The target was a sulfurtransferase from a Porticoccaceae bacterium.

Target sequence: MVNSNKNLKKLDSWNSHVAEAFADELQIAFQEEHLEIVKLARSFFDEYGFSPSLRPLCKYIALNLETKKANGLYLNKLFPGSPAKNIAYIAGIPKPKNCL

Starting minibinder sequence: GNEYFEENLDFEDIEDDVMDLFFKFMRKTKNPEIRKELKEIFAEFVEEEDEENEKVVLEIIEKFLRLIAKDGDADREDASELLFIIEKFIEKNQ

This is the structural model for those sequences.
């Protein structure tokens, strides 16, 4: 599966199977913990009109899921390297600005 | 809150407080034109937060305060929270 819309817009034809295929490209073993975070990143994009970087995503996780998961250490464990960038890739949303 | 009786204010704490207020205000605001402006300000804030540019932060806070003043759904507490953040920020830079 190829994420052809990397930096332009949100993919409308997206589901957990598409997400898993994108995660495979990043060599991430996709599980429910990943899916719930990726779904929140898509919801953030739907609500605010841009892809979240790590700090706003963590705030969104705290408000909409669990505060224990709302930190960079947890997210880097699930999405090693550049968590915000990798989350956006798997979520089929544009790369966040100023992501590191 | 009483978090502001501490003598050592951190710029990241100020930015964190502003981000919390954006989320709070976004959930309260029903006017679509106000919501659109708020989303634009929020995107700008997130883009600039890693620069630690105090001037840019103050400009964004002023935009936010002006937007709250226009919003019929905003209450006095929203404006007071922003004013308190502005006061913290000015105090830190003296």
């Amino acid at each position: 599966m190829v994420n052809s819309n990397k930096n332009l817009k949100k993919l409308d034809s997206w589901n957990s199977h598409v997400a898993e295929a994108f995660a495979d490209e990043l060599q991430i073993a996709f599980q429910e913990e990943h899916l719930e975070i990726v779904k929140l990143a898509r919801s953030f994009f739907d609500e605010y009109g841009f892809s979240p970087s790590l700090r706003p995503l963590c705030k969104y996780i705290a408000l909409n899921l669990e505060t224990k998961k709302a930190n960079g250490l947890y997210l880097n464990k699930l999405f090693p390297g550049s968590p915000a960038k990798n989350i956006a890739y798997i979520a089929g949303i544009p790369k966040p600005k100023n992501c590191l | 809150g009483n978090e502001y009786f501490e003598e050592n204010l951190d710029f990241e704490d100020i930015e964190d407080d502003v981000m919390d207020l954006f989320f709070k205000f976004m959930r309260k605001t029903k006017n679509p034109e106000i919501r659109k402006e708020l989303k634009e300000i929020f995107a700008e804030f997130v883009e600039e937060e890693d620069e630690e540019n105090e001037k840019v932060v103050l400009e964004i806070i002023e935009k936010f305060l002006r937007l709250i003043a226009k919003d019929g759904d905003a209450d006095r507490e929203d404006a007071s929270e922003l004013l308190f953040i502005i006061e913290k920020f000015i105090e830190k830079n003296q």

All structures and outcomes here were computed, so better and worse refer to predictions, not measured affinities.

## Variant 1: positions 26 and 27

The swaps p.Met26His/p.Arg27His changed the binder's first helix, where Met26 lay against target Tyr48 and Arg27 grazed target Leu63. The variant was predicted to bind worse than its parent, the starting design. His26 still met Tyr48, but His27 found no lasting partner, and binder Met19 lost target Arg55. Neither swap could be blamed individually.

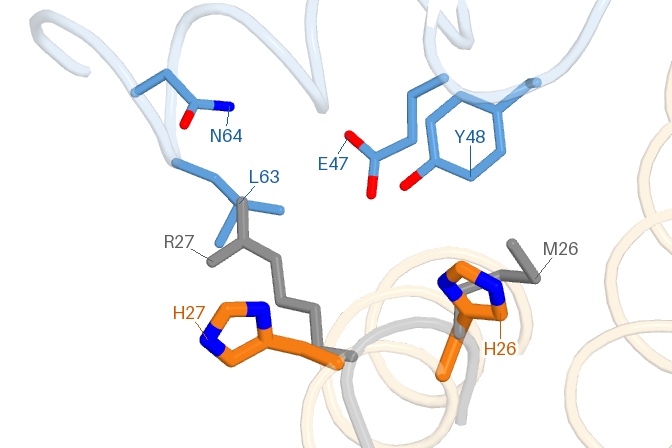
The swaps p.Met26His/p.Arg27His, old side chains in gray and new in orange, with target Glu47, Tyr48, Leu63 and Asn64 in blue. Each close-up shows one of several predicted models, with close polar atoms joined by dashes; the discussion ignores those that don't recur across predictions.

## Variant 2: positions 19, 27 and 43

In p.Met19Leu/p.Arg27His/p.Ala43Leu, the Arg27 swap returned with changes to Met19, which touched target Arg55, Pro56 and Lys59, and to second-helix Ala43, which touched target Phe50. The combination was predicted to impair binding. Leu43 kept Phe50, but Leu19 missed Pro56 and His27 again went unpartnered. Flexible methionine may have fitted this parent better than branched leucine.

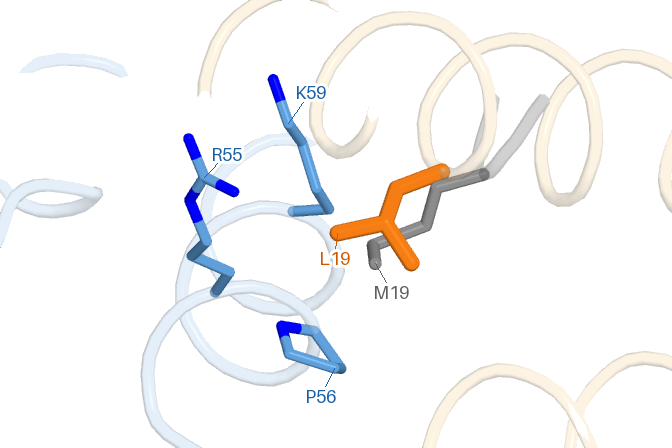
The swap p.Met19Leu beside target Arg55, Pro56 and Lys59.

## Variant 3: positions 23, 26 and 49

Next came p.Phe23Ile/p.Met26His/p.Glu49Val. Binder Phe23 sat among target Phe44, Tyr48, Lys59, Tyr60 and Leu63, Met26 shared Tyr48, and Glu49 skimmed target Ser53, Arg55 and Pro56. The set was predicted to be strongly deleterious. No reliable complex emerged, so lost packing from the smaller residue at 23 was only a possible cause.

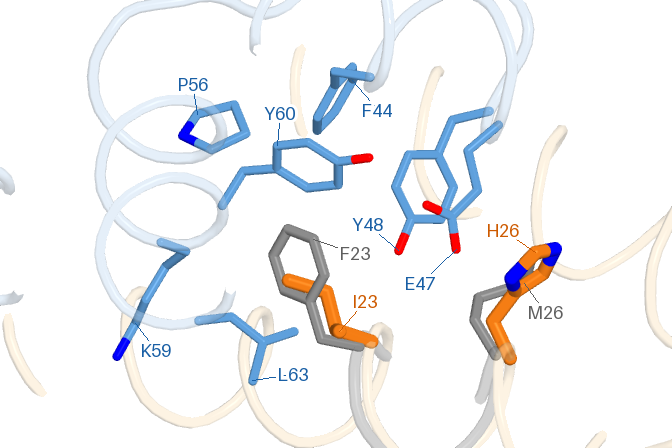
The swaps p.Phe23Ile/p.Met26His with target Phe44, Tyr48, Lys59, Tyr60 and Leu63.

## Variant 4: positions 12, 43 and 50

The swaps p.Glu12Lys/p.Ala43Leu/p.Asp50Met replaced a glutamate grazing target Arg55, the alanine on target Phe50 and an aspartate with no steady partner. This variant was predicted to bind worse. Leu43 stayed on Phe50 and Met50 remained free. Lys12 packed against Arg55 and made a backbone hydrogen bond to it, but brought like charges together, a possible cost.

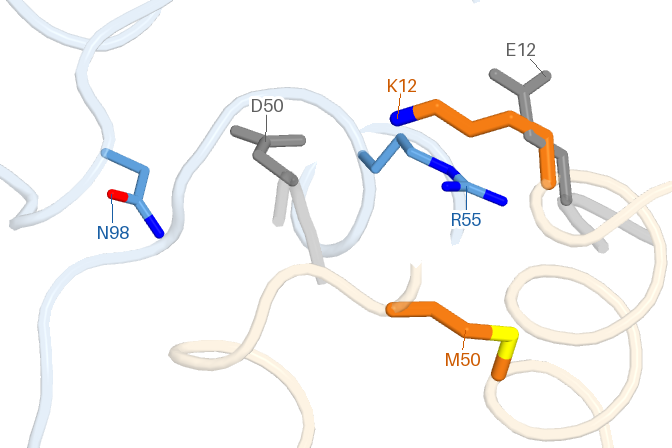
The swaps p.Glu12Lys/p.Asp50Met with target Arg55 and Asn98.

## Variant 5: positions 27 and 49

With p.Arg27Ile/p.Glu49Leu, hydrophobic residues replaced charged ones that brushed target Leu63 and the patch around target Arg55, respectively. The pair was predicted to be deleterious. Leu49 packed against Arg55, Ile27 had no steady partner, and binder Lys39 left target Tyr48. Several contacts also appeared elsewhere, leaving the decline without a clear explanation.

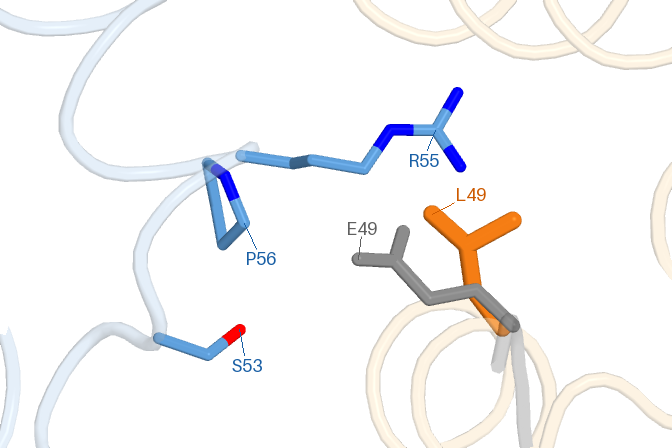
The swap p.Glu49Leu near target Ser53, Arg55 and Pro56.

## Variant 6: positions 15, 26 and 46

Before p.Glu15Ser/p.Met26Gln/p.Val46Trp, binder Glu15 formed a salt bridge with target Arg55, Met26 touched target Tyr48, and Val46 nestled against target Phe50 and Pro56. The swaps were predicted to impair binding severely, and the binder could not be placed with confidence. Tryptophan may have been too bulky, and serine could not supply the salt bridge.

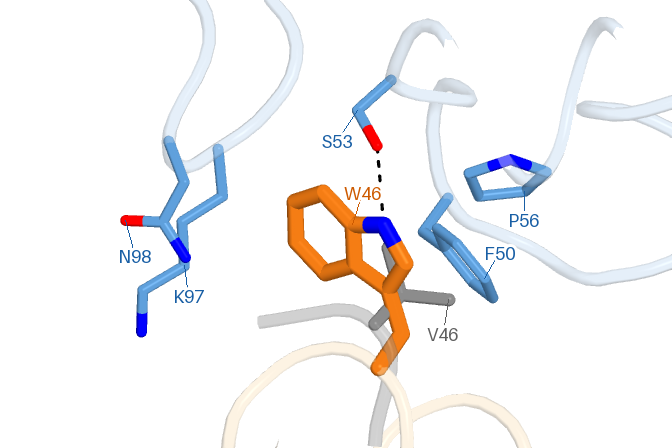
The swap p.Val46Trp with target Phe50, Ser53 and Pro56.

## Variant 7: positions 12, 43 and 46

The set p.Glu12Ala/p.Ala43Val/p.Val46Tyr trimmed the glutamate near target Arg55 and enlarged two residues resting on target Phe50. It was predicted to bind far worse, again without a dependable model. A second setback with a large aromatic at 46 suggested limited room there, although neither variant isolated that swap.

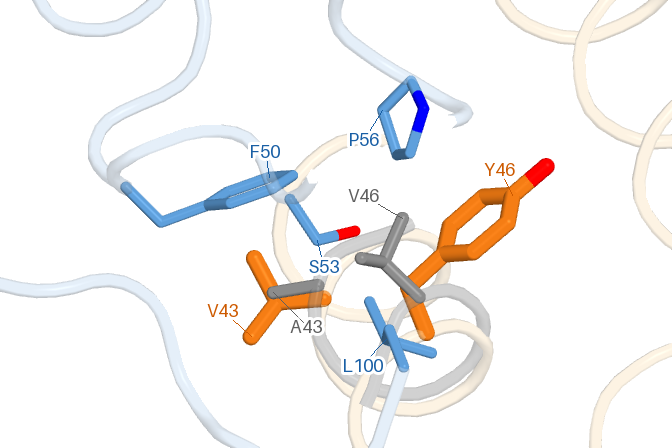
The swaps p.Ala43Val/p.Val46Tyr with target Phe50, Ser53, Pro56 and Leu100.

## Variant 8: positions 20, 26 and 49

In p.Asp20Ile/p.Met26His/p.Glu49Ala, the binder gave up an aspartate salt-bridged to target Lys59, the methionine on target Tyr48 and the glutamate skimming the target's Arg55 patch. The variant was predicted to bind better and became the parent.

Ile20 packed against target Lys59 and Leu63, His26 kept Tyr48, and Ala49 only grazed Arg55. Binder Arg27 gained a salt bridge to target Glu47, whose backbone lost its hydrogen bond from binder Lys39. Binder Glu12 and Asp50 gained hydrogen bonds to target Arg55 and Ser53, respectively. Isoleucine plausibly suited the greasy surface formed by leucine and the lysine stem, but the credit belonged to the set.

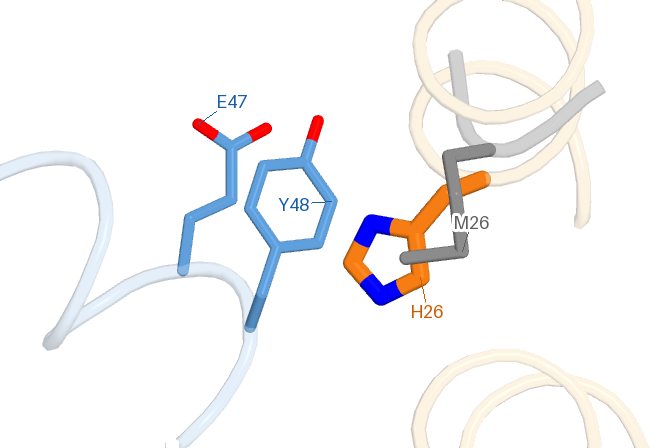
The swap p.Met26His beside target Glu47 and Tyr48.

## Variant 9: positions 15 and 51

The pair p.Glu15Gln/p.Glu51Asp neutralized a salt-bridge partner of target Arg55 and shortened a residue brushing target Asn98. It was predicted to be strongly deleterious. Gln15 still hydrogen-bonded to Arg55 and Asp51 remained marginal, while binder Glu47 lost its backbone hydrogen bond to Asn98. Since glutamine is about the size of glutamate, the charge at 15 probably mattered.

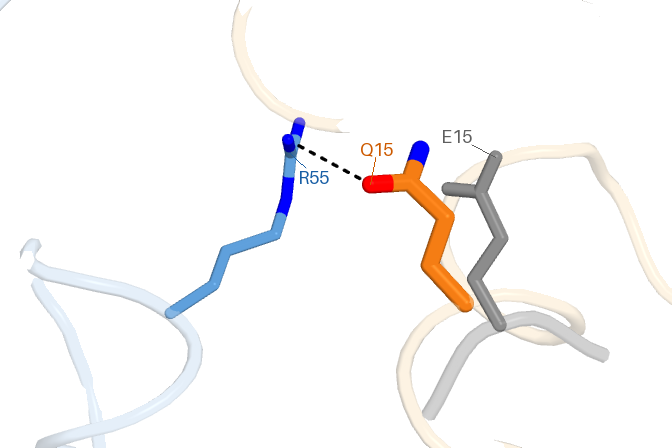
The swap p.Glu15Gln beside target Arg55.

## Variant 10: positions 12 and 23

The swaps p.Glu12Lys/p.Phe23Ile revisited Glu12, now making a backbone hydrogen bond to target Arg55, and Phe23, set in the hydrophobic patch around target Tyr48 and Tyr60. Together they were predicted to improve binding, and both were carried forward.

Lys12 preserved the backbone bond. Ile23 gave up target Phe44 but retained Tyr48, Lys59, Tyr60 and Leu63, adding a backbone hydrogen bond to Tyr48. Both swaps had appeared in losing variants, so context evidently mattered. Perhaps binder Ile20, a helical turn away, now complemented the smaller side chain.

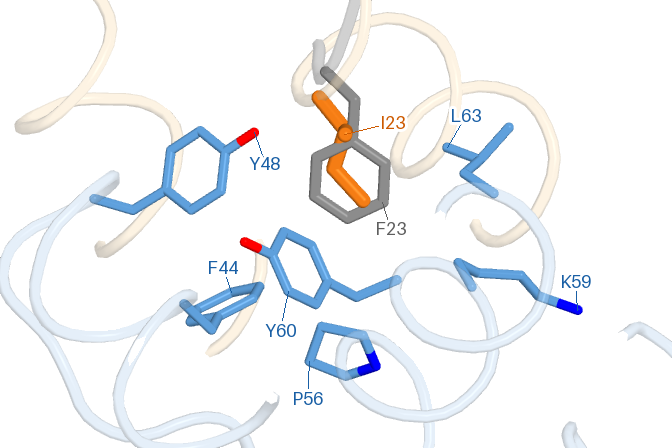
The swap p.Phe23Ile among target Phe44, Tyr48, Lys59, Tyr60 and Leu63.

## Variant 11: positions 19, 39 and 43

In p.Met19Leu/p.Lys39Arg/p.Ala43Leu, the outgoing methionine touched target Arg55 and Pro56, the lysine target Tyr48, and the alanine target Phe50. The set was predicted to be neutral and was not kept. Each replacement held the same partners, with Leu19 adding target Lys59, consistent with a largely unchanged fit.

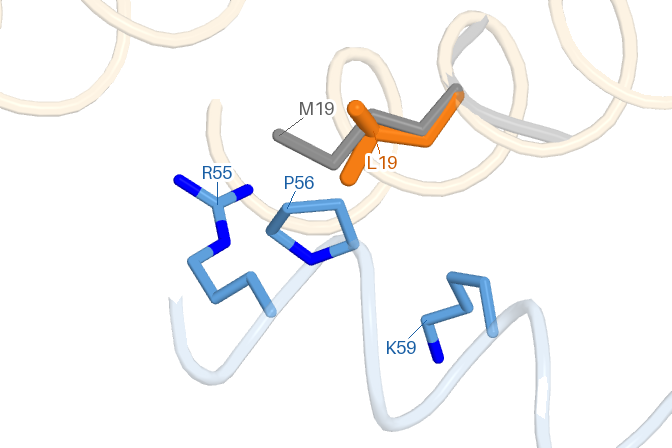
The swap p.Met19Leu with target Arg55, Pro56 and Lys59.

## Variant 12: positions 35, 39 and 50

The swaps p.Arg35Lys/p.Lys39Arg/p.Asp50Glu all preserved charge. Binder Arg35 had no steady partner, Lys39 leaned on target Tyr48, and Asp50 hydrogen-bonded to target Ser53 while touching Asn98. Predicted binding was about the same, and the parent stayed. Arg39 kept Tyr48 and Glu50 kept Ser53. Losing the Asn98 contact and binder Ile23's backbone bond had little apparent net cost.

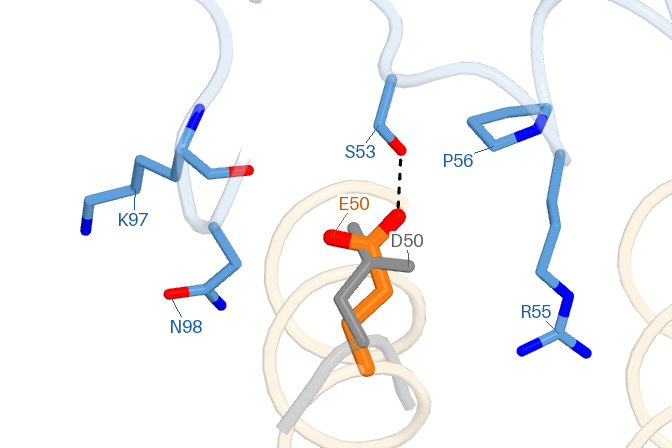
The swap p.Asp50Glu near target Ser53, Lys97 and Asn98.

## Variant 13: positions 16, 23 and 42

Next was p.Asp16Asn/p.Ile23Leu/p.Phe42His. Binder Asp16 formed salt bridges with target Arg55 and Lys59, Ile23 occupied the hydrophobic patch, and Phe42 met target Phe44, Tyr48 and Phe50. The variant was predicted to bind much worse and gave no trustworthy pose. Removing the charge, reshaping residue 23 or putting polar histidine into an aromatic cluster could each have contributed.

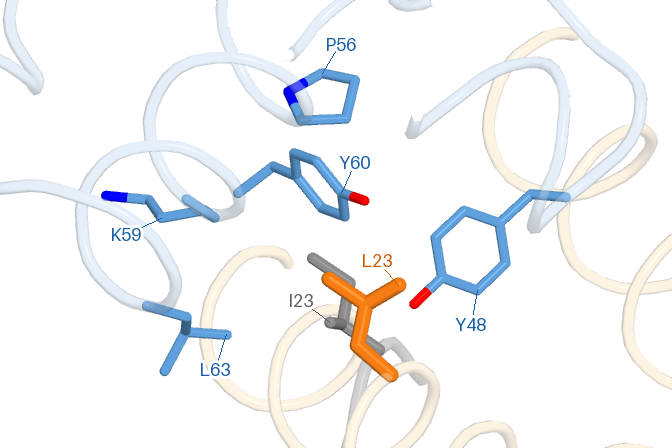
The swap p.Ile23Leu, laid onto the parent's pose, with target Tyr48, Lys59, Tyr60 and Leu63.

## Variant 14: positions 15, 39 and 47

The set p.Glu15Asp/p.Lys39Asn/p.Glu47Leu altered partners of target Arg55 and Tyr48, plus binder Glu47, which held target Lys97 by a salt bridge and Asn98 by a backbone hydrogen bond. It was predicted to impair binding greatly. Asp15 kept its salt bridge and Asn39 still touched Tyr48, whereas Leu47 merely rested against Asn98. The lost polar links to that target loop were the likeliest cause.

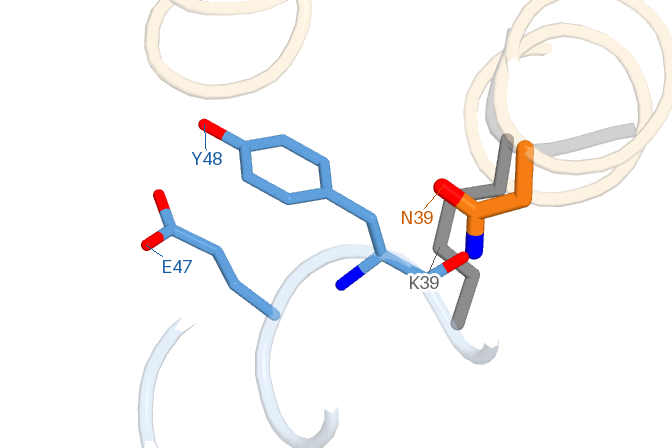
The swap p.Lys39Asn beside target Glu47 and Tyr48.

## Variant 15: positions 12, 42 and 51

With p.Lys12Thr/p.Phe42Tyr/p.Glu51Leu, the changes fell on the lysine bonded to target Arg55, the phenylalanine in the target's aromatic cluster and the glutamate brushing target Asn98. They were predicted to be deleterious. Tyr42 kept its aromatic neighbors and Leu51 packed against Asn98, but the backbone bonds at binder positions 12 and 23 disappeared, perhaps outweighing that gain.

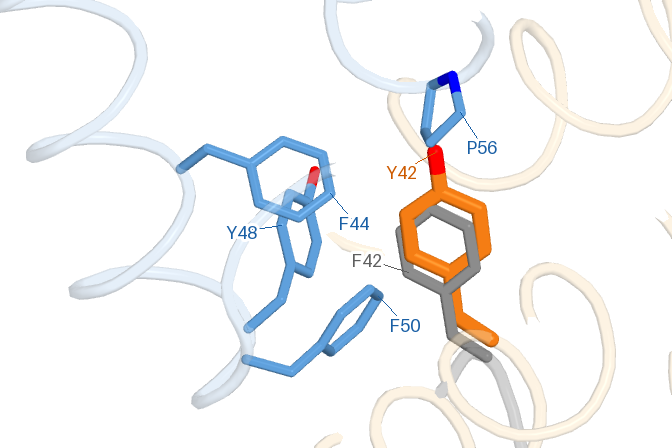
The swap p.Phe42Tyr among target Phe44, Tyr48, Phe50 and Pro56.

## Variant 16: positions 24 and 39

The pair p.Lys24Thr/p.Lys39Arg replaced one lysine grazing target Leu63 and another lying on target Tyr48. The variant was predicted to bind far worse. The binder shifted, leaving Thr24 just brushing target Lys59 and Arg39 just brushing target Glu47. Target Arg55 lost its bonds to binder Lys12 and Glu15 and paired with Asp17. Because Arg39 had been tolerated earlier, suspicion fell on Thr24 or the combination.

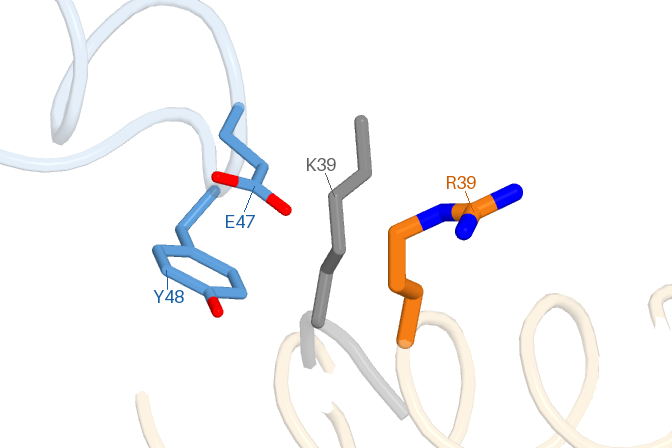
The swap p.Lys39Arg with target Glu47 and Tyr48.

## Variant 17: positions 12 and 39

In p.Lys12Met/p.Lys39Val, hydrophobic residues replaced the lysines contacting target Arg55 and Tyr48. This was predicted to be strongly deleterious. Val39 still touched Tyr48, but Met12 hardly reached Arg55. Binder Ile23 lost its backbone bond, and binder Glu47 lost its polar links to target Lys97 and Asn98, suggesting a disturbance across the interface.

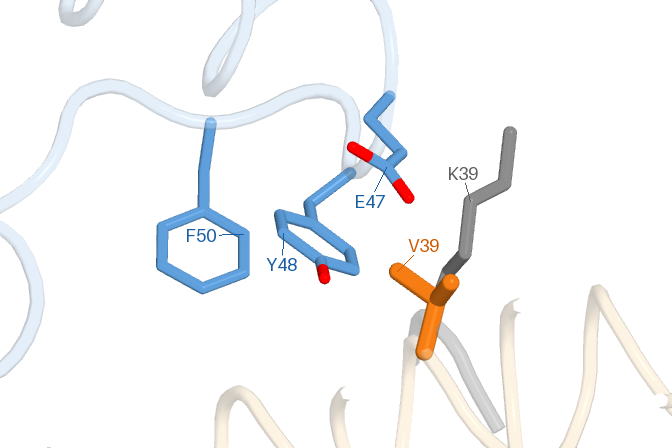
The swap p.Lys39Val near target Glu47, Tyr48 and Phe50.

## Variant 18: positions 39, 50 and 76

The set p.Lys39Arg/p.Asp50Glu/p.Arg76Glu changed the residues on target Tyr48 and Ser53, along with fourth-helix Arg76, which had no steady target contact. It was predicted to improve binding, and all three swaps were kept.

Arg39 and Glu50 behaved as in variant 12, and Glu76 stayed off the interface. That neutral variant differed only at positions 35 and 76, which pointed toward the charge reversal without isolating it. A more negative binder might suit this basic target surface, but direct contacts did not explain the gain.

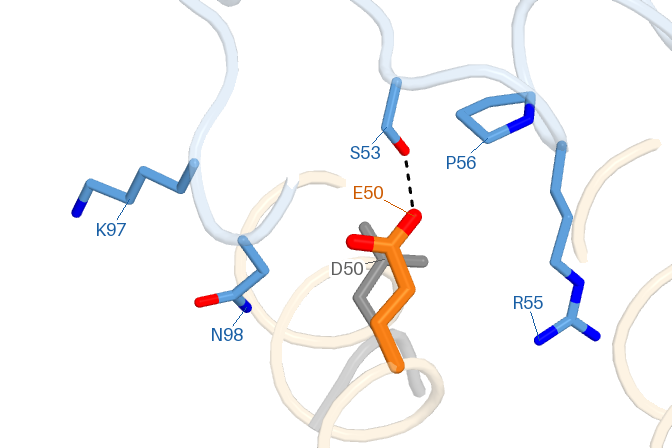
The swap p.Asp50Glu with target Ser53, Arg55, Pro56, Lys97 and Asn98.

## The resulting design

Variant 18 was the best overall, with a confidently modelled interface and far better predicted binding than the start. It carried p.Glu12Lys/p.Asp20Ile/p.Phe23Ile/p.Met26His/p.Lys39Arg/p.Glu49Ala/p.Asp50Glu/p.Arg76Glu.

Final sequence: GNEYFEENLDFKDIEDDVMILFIKFHRKTKNPEIRKELREIFAEFVEEAEEENEKVVLEIIEKFLRLIAKDGDADEEDASELLFIIEKFIEKNQ

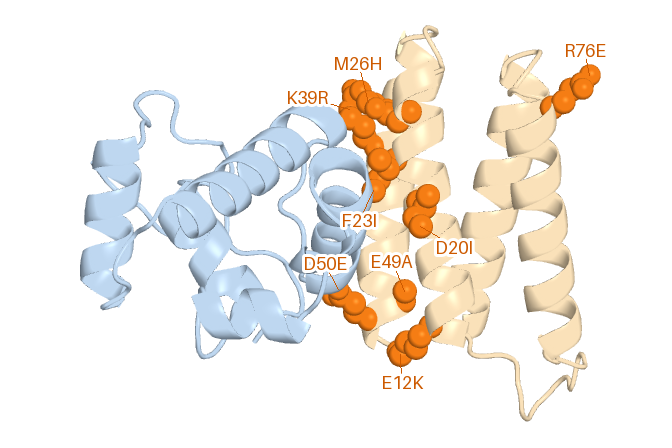
The final complex, with the target pale blue, the binder pale orange and side chains that differ from the start as orange spheres.

The predictions favored a hydrophobic center on the binder's first two helices. Ile20 and Ile23 covered target Lys59 and Leu63, with Ile23 also reaching target Tyr48 and Tyr60. Phe42 met the target's aromatic cluster, while Met19, Ala43 and compact Val46 lined target Pro56 and Phe50. Leucine at 19 and 43 was tolerated in one setting but brought no gain. His26 and a long basic residue at 39 flanked target Tyr48.

Around that center, the predictions favored acids facing the target's positive charges: binder positions 15 and 16 toward target Arg55, 16 also toward Lys59, and 47 toward Lys97. Binder Arg27 paired with target Glu47, an acid at 50 bonded to target Ser53, and Lys12 held a backbone bond to target Arg55.

They disfavored variants with bulky aromatics at 46, polar rings at 42, shorter neutral residues at 39, replacements for Arg27 or Lys24, or no acid at 15, 16 or 47. Because the swaps always came in groups, these preferences remained inferences, and they could depend on the parent.